# Exploring a minibinder for a nuclear transport factor 2 family protein

Target, a nuclear transport factor 2 family protein from Rhodobacterales: MTQDQTDPLLVTLLTLERQVWEALRRGDAAADAALLSADFLGVYPSGFAGRADHAEQLEDGPSVAGYRLTEARCLPVGEAHAMLCYRAEYRRPGQAEEEAMYVSSLWQREAAGWRNIFSQDTPVSDAVLP

Starting binder, 76 residues: GIVILDFPNGFLALSPTRAYFSDGNGPREIPKEEALRRIEELRETASRAELEAYYERAKAAGVPPEFVEALRRLLQ

Predicted complex (target, then binder):
Amino acid sequence: MTQDQTDPLLVTLLTLERQVWEALRRGDAAADAALLSADFLGVYPSGFAGRADHAEQLEDGPSVAGYRLTEARCLPVGEAHAMLCYRAEYRRPGQAEEEAMYVSSLWQREAAGWRNIFSQDTPVSDAVLP
Amino acid sequence: GIVILDFPNGFLALSPTRAYFSDGNGPREIPKEEALRRIEELRETASRAELEAYYERAKAAGVPPEFVEALRRLLQ
């Protein structure tokens, strides 16, 4: 019973996460911002970013040329939040080499659906866990 | 567990008890027969490396045997 209730949540969150990646691929700043909370916090190798910063990366066009999201799992955090974690493989525009990272995205349940309130990129590394 | 099978416009999600297809309009639960039909469509859209990974993940996820078998047949 508990496992069955987790399946719809993972599918829902992964669908929403792919909509964010599609906005990045199309360069659609409005679609990107619409999926993020006004309080959104992004944690990236370049530093912290809010919703406006995240959408503004698309003002000059797409930020990715293609992507695959694999190894997805989710962790419910109470009834109003859930963390989605996955591996992203992607290419930047004009770049032949694929890159990879692990992503953690916290989604918040709202009356009209879900909003992304936190995202963190974890670069792929040879380092082992401490 | 759950296994995700990628499609050009969405994904198929399989668990021990349910199957979902998700596209730009959001996820929907689908019957077993539709899930099997979608698995067959992977013949046209998935690489052999992807099919091998899907097969191994489907076994590990404990999905119904007919889905595992459908993936195995795509590798033949």

The target site comprises helical residues L10, V11, L14, T15, R18, Q19 and E22, strand residues Y67 to T70, and loop residues D4 to P8 and E71. All structures here are computed, so every effect on binding is a prediction, not a measurement.

Each variant modifies the template, meaning the best design so far. Changes always refer to binder residues.

## Variant 1

The starting binder has no reliable placement on the target, so its contacts are unknown. What does I2V+F11T+Y20F do?

Prediction: The combination is predicted to diminish binding. Placement remains uncertain, so contacts cannot explain why.

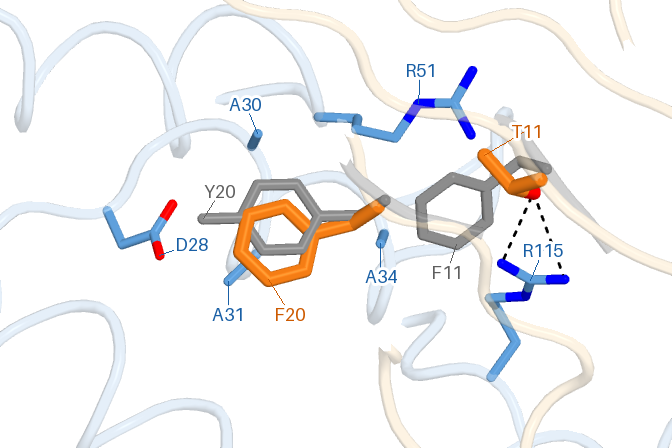
Y20F and F11T near target D28, A31 and R51, with the old binder overlaid on the new pose (old side chains gray, new orange, target residues blue). In every panel, a dashed line is a polar contact in that particular model; some don't hold up in repeat predictions, and the text doesn't count them.

## Variant 2

Binder D6, P27 and E50 likewise have no assignable partners. How does D6E+P27A+E50D fare?

Prediction: It is predicted to boost binding greatly and becomes the template. In the binder's first strand, E6 forms a salt bridge with target R18 and rests against target R68. D50, in its second helix, pairs with that same R68, while binder A27 grazes target V11 and T15. The acids may now have suitable lengths to meet the arginines, though no change is isolated.

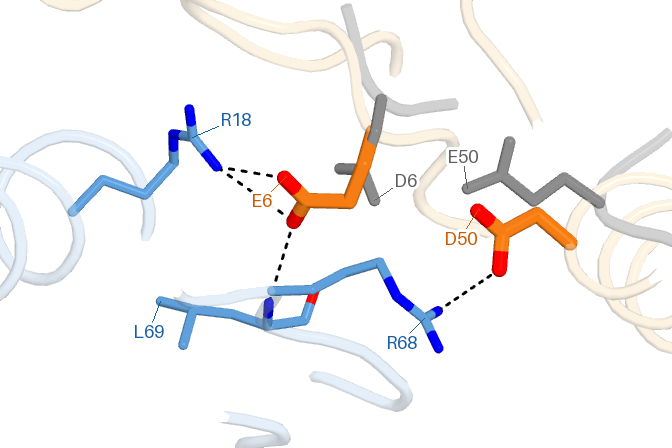
D6E and E50D with target R18, R68 and L69.

## Variant 3

Binder E6 engages target R18 and R68, the binder's own R18 pairs with target D4, and its Y20 lies against target V11. What follows from E6Y+R18S+Y20W?

Prediction: These changes are predicted to be severely damaging, leaving no dependable binding mode. Removing salt bridges is a plausible cause.

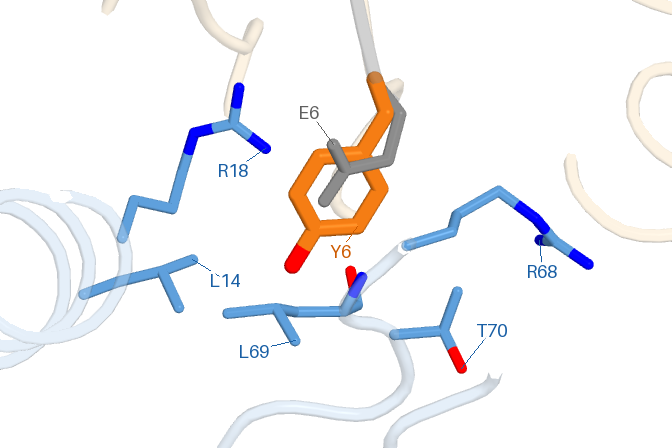
E6Y overlaid on the template's pose, near target L14, R18 and R68.

## Variant 4

What does E6Y do alone, replacing the glutamate that contacts target R18 and R68?

Prediction: It is predicted to diminish binding sharply, and placement becomes uncertain. This change could account for variant 3 by itself: a bulky, neutral ring probably fits poorly where glutamate meets the arginines.

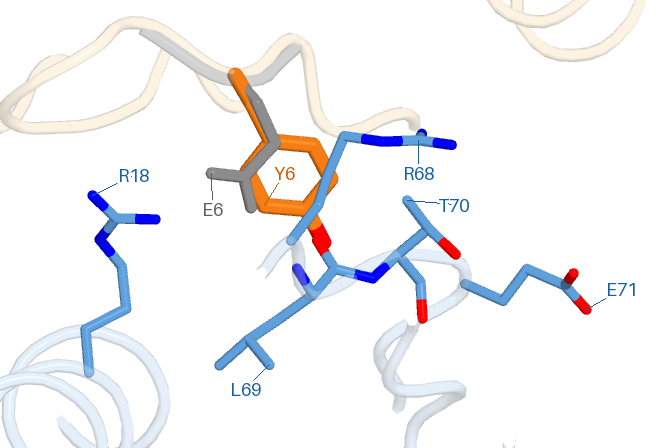
E6Y overlaid on the template's pose, near target R18, R68 and T70.

## Variant 5

Binder R18 pairs with target D4, Y20 contacts target V11, and G24 makes a backbone hydrogen bond to target Q19. What is the effect of R18N+Y20L+G24E?

Prediction: The set is predicted to be highly damaging, with no trustworthy docking. The lost charge pair, the lost ring or the added acid could each contribute.

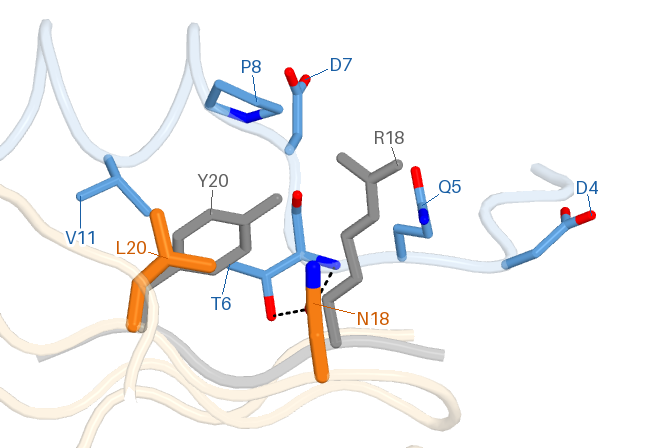
Y20L and R18N with target D4, D7, P8 and V11.

## Variant 6

Binder G24 sits in a loop, its backbone bonded to target Q19. How does G24N compare?

Prediction: Asparagine is predicted to be advantageous and joins the template. It lies against target E22 in place of the Q19 bond, and binder I2 gains contact with target P8. A small polar side chain probably supplies surface that glycine lacks.

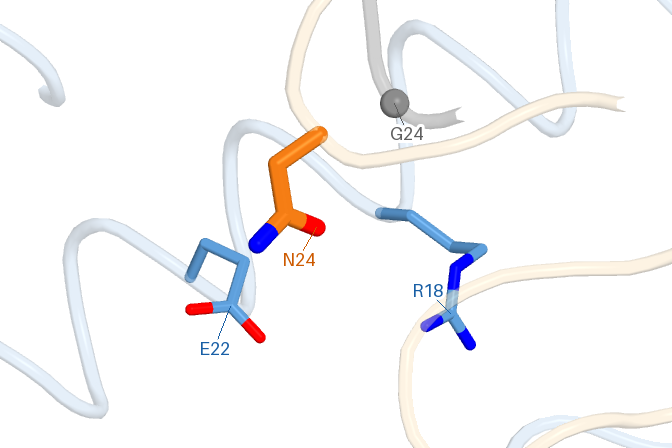
G24N with target R18 and E22.

## Variant 7

G10, in the binder's second strand, just brushes target R18. What does G10S do?

Prediction: Serine is predicted to diminish binding. The same faint contact persists and offers no explanation, although the position may need glycine's small size or backbone freedom.

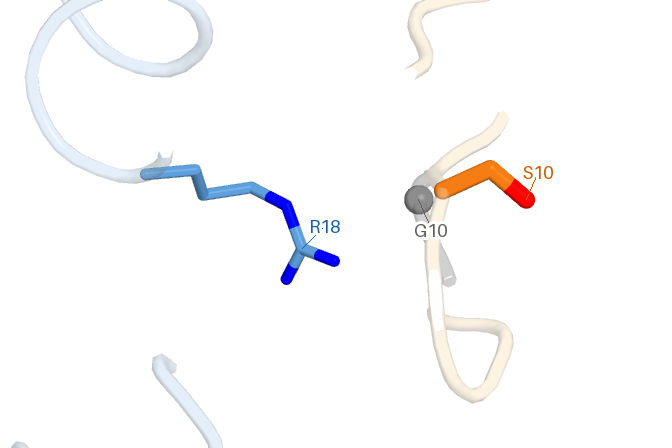
G10S beside target R18.

## Variant 8

Y20, in the binder's third strand, covers target D7, P8 and V11. What happens with Y20N?

Prediction: The change is predicted to be very damaging, and the binder can no longer be reliably positioned. Small, polar asparagine probably cannot replace a ring against nonpolar proline and valine.

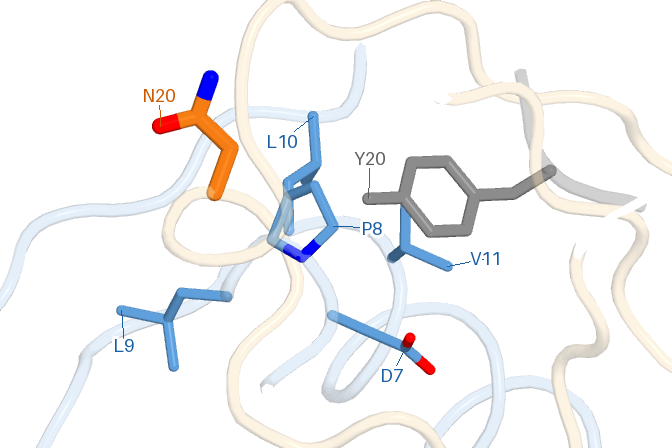
Y20N overlaid on the template's pose, near target D7, P8 and V11.

## Variant 9

Binder Y20 covers that same patch, while its D23 and Y54 skim target T15 and R68, respectively. How does Y20W+D23S+Y54H fare?

Prediction: This combination is predicted to boost binding and is carried forward. Binder W20 hydrogen-bonds to target D7 while covering P8 and V11. Binder S23 still skims target T15, and H54 has no consistent partner. Tryptophan, offering a broad ring and an NH donor, is a plausible contributor, but its effect is not separated from the others.

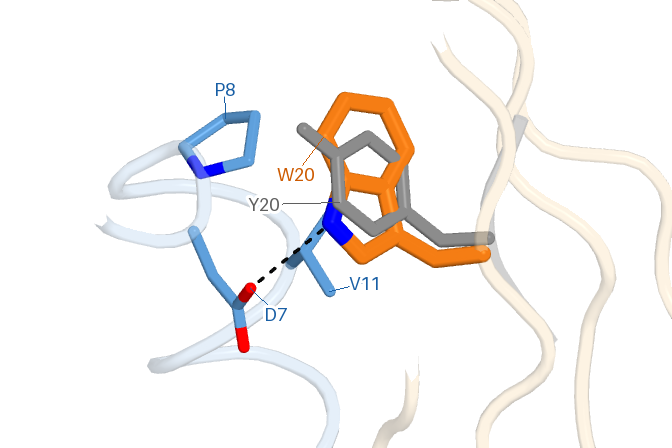
Y20W with target D7, P8 and V11.

## Variant 10

Binder F7 and G10 lightly contact target R18, while binder F11 nestles against target V11, L14 and R18. What does F7Y+G10E+F11Y do?

Prediction: It is predicted to diminish binding greatly, and no credible arrangement emerges. A hydroxyl at position 11 may suit the nonpolar helix face poorly, or glutamate may crowd position 10.

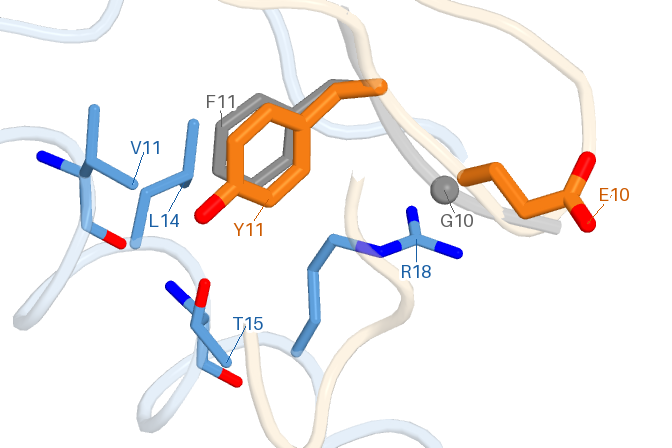
F11Y and G10E overlaid on the template's pose, near target V11, L14 and R18.

## Variant 11

In the current template, E6 rests against target T70 and G10 brushes target R18. Binder N24 contacts target E22 and makes a backbone hydrogen bond to target Q19. What follows from E6N+G10Y+N24I?

Prediction: Together they are predicted to be severely damaging, leaving the binder's position unresolved. Earlier variants suggest that positions 6 and 10 are sensitive, and isoleucine may also mismatch its polar neighbors.

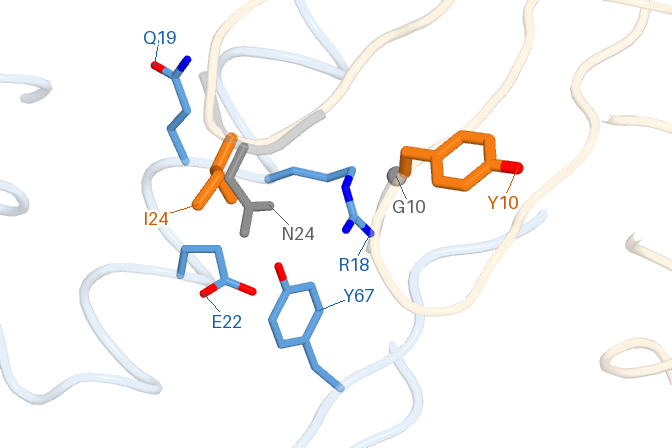
N24I and G10Y overlaid on the template's pose, near target R18, Q19 and E22.

## Variant 12

Binder E6 meets target T70, F11 covers target V11, L14 and R18, and binder S22 hydrogen-bonds to target T15. How does E6L+F11L+S22G compare?

Prediction: The variant is predicted to diminish binding steeply and cannot be docked with certainty. It removes an acid, an aromatic ring and a bonding hydroxyl, any of which might matter.

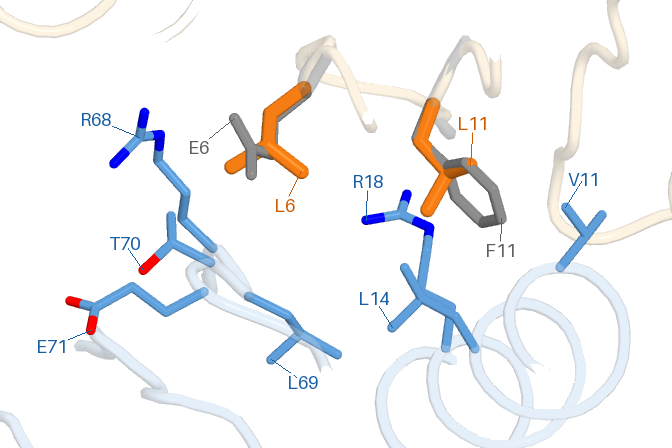
F11L and E6L overlaid on the template's pose, near target V11, L14 and T70.

## Variant 13

Binder E6 contacts target T70, binder R18 now hydrogen-bonds to the backbone of target T6, and S23 grazes target T15. What does E6I+R18E+S23R do?

Prediction: These changes are predicted to be highly damaging, with no reliable placement. One possibility is that glutamate at binder position 18 is repelled by the target's acidic D4 and D7.

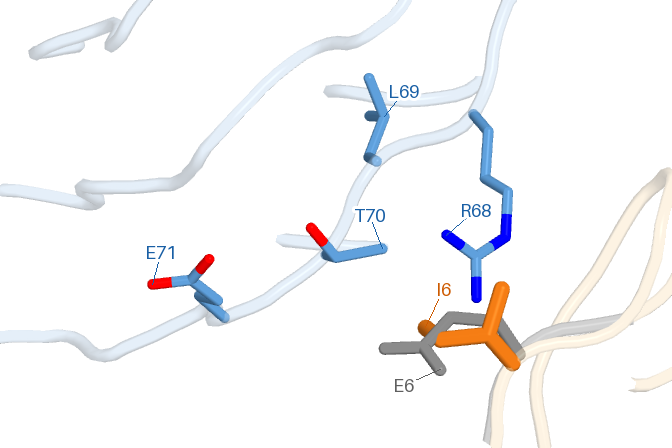
E6I overlaid on the template's pose, near target R68, T70 and E71.

## Variant 14

I2, in a loop at the binder's N terminus, leans on target P8. What is the effect of I2V?

Prediction: Valine is predicted to diminish binding. It contacts target D7 and L10 instead, and binder R18 and W20 lose their hydrogen bonds to target T6 and D7. The shorter side chain seems to shift how this edge of the binder sits.

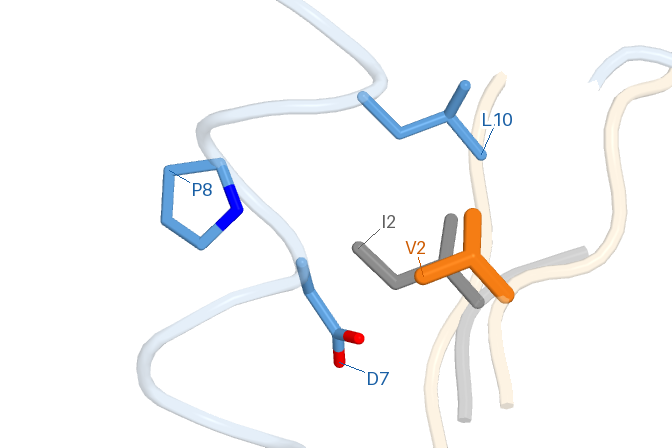
I2V with target D7, P8 and L10.

## Variant 15

Binder E6 meets target T70, G10 skims target R18, and D50 forms a salt bridge with target R68. How does E6D+G10Y+D50A fare?

Prediction: It is predicted to be very damaging. Binder D6 lies against target R68, Y10 only brushes target R18, and A50 has no lasting contact. The missing salt bridge is a likely contributor, though the shorter acid and the replaced glycine may share responsibility.

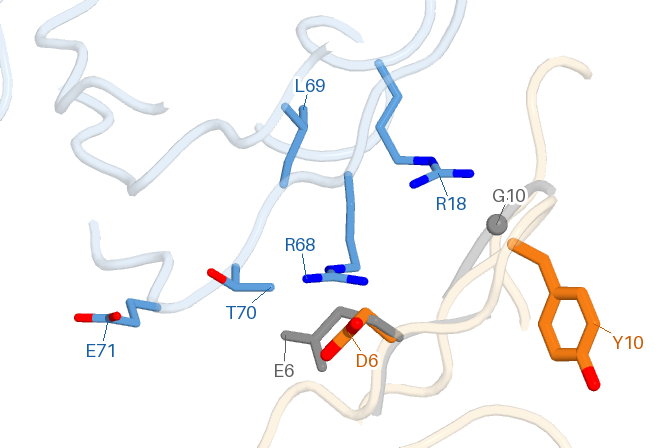
E6D and G10Y with target R18, R68 and T70.

## Variant 16

Binder N9 makes a backbone hydrogen bond to target R18, and binder R18 bonds to the target's T6 backbone. Binder W20 engages target D7, P8 and V11. What happens with N9W+R18S+W20Y?

Prediction: The combination is predicted to diminish binding greatly, leaving no clear binding mode. Tyrosine at position 20 allowed docking in earlier templates, so suspicion falls more on the bulky W9 or the loss of the binder's arginine.

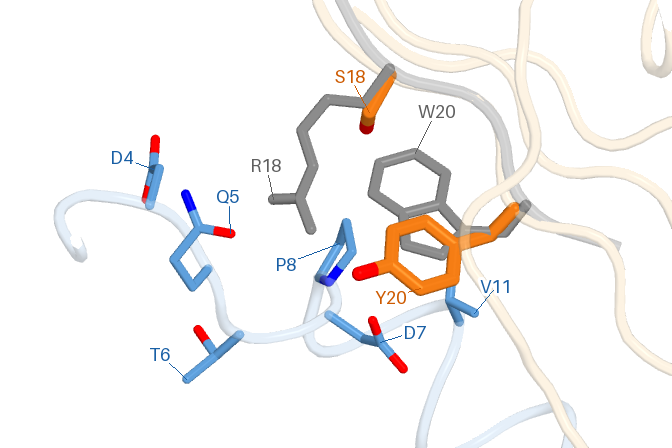
W20Y and R18S overlaid on the template's pose, near target T6, D7, P8 and V11.

## What the target wants

The best design is variant 9, which carries D6E+Y20W+D23S+G24N+P27A+E50D+Y54H. Together these changes are predicted to boost binding greatly over the start, with a confidently modeled interface.

Final sequence: GIVILEFPNGFLALSPTRAWFSSNNGAREIPKEEALRRIEELRETASRADLEAHYERAKAAGVPPEFVEALRRLLQ

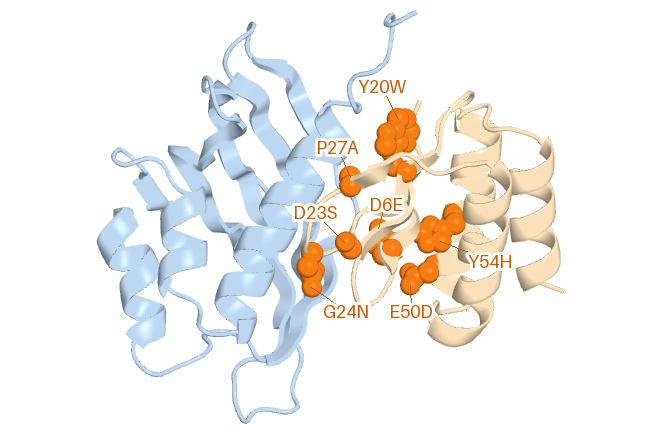
The final complex, with the target pale blue, the binder pale orange and side chains that differ from the start as orange spheres.

The predictions favor nonpolar cover for the target helix and the loop before it: binder I2 on target P8, I4 on target L10 and L14, and F11 on target V11, L14 and R18. Binder position 20 favors an aromatic ring over target P8 and V11, with tryptophan also bonding to D7.

Around this core they favor polar partners: binder D50 for target R68, E6 beside target T70, S22 for target T15, and N24 for target Q19 and E22. Hydrogen bonds involving backbone atoms link binder N9 to target R18 and binder R18 to target T6.

Single changes argue against tyrosine at binder position 6, asparagine at 20, valine at 2 and serine in place of G10. Replacing binder F11, R18, S22 or D50 also looks unfavorable, though that evidence comes only from combined changes.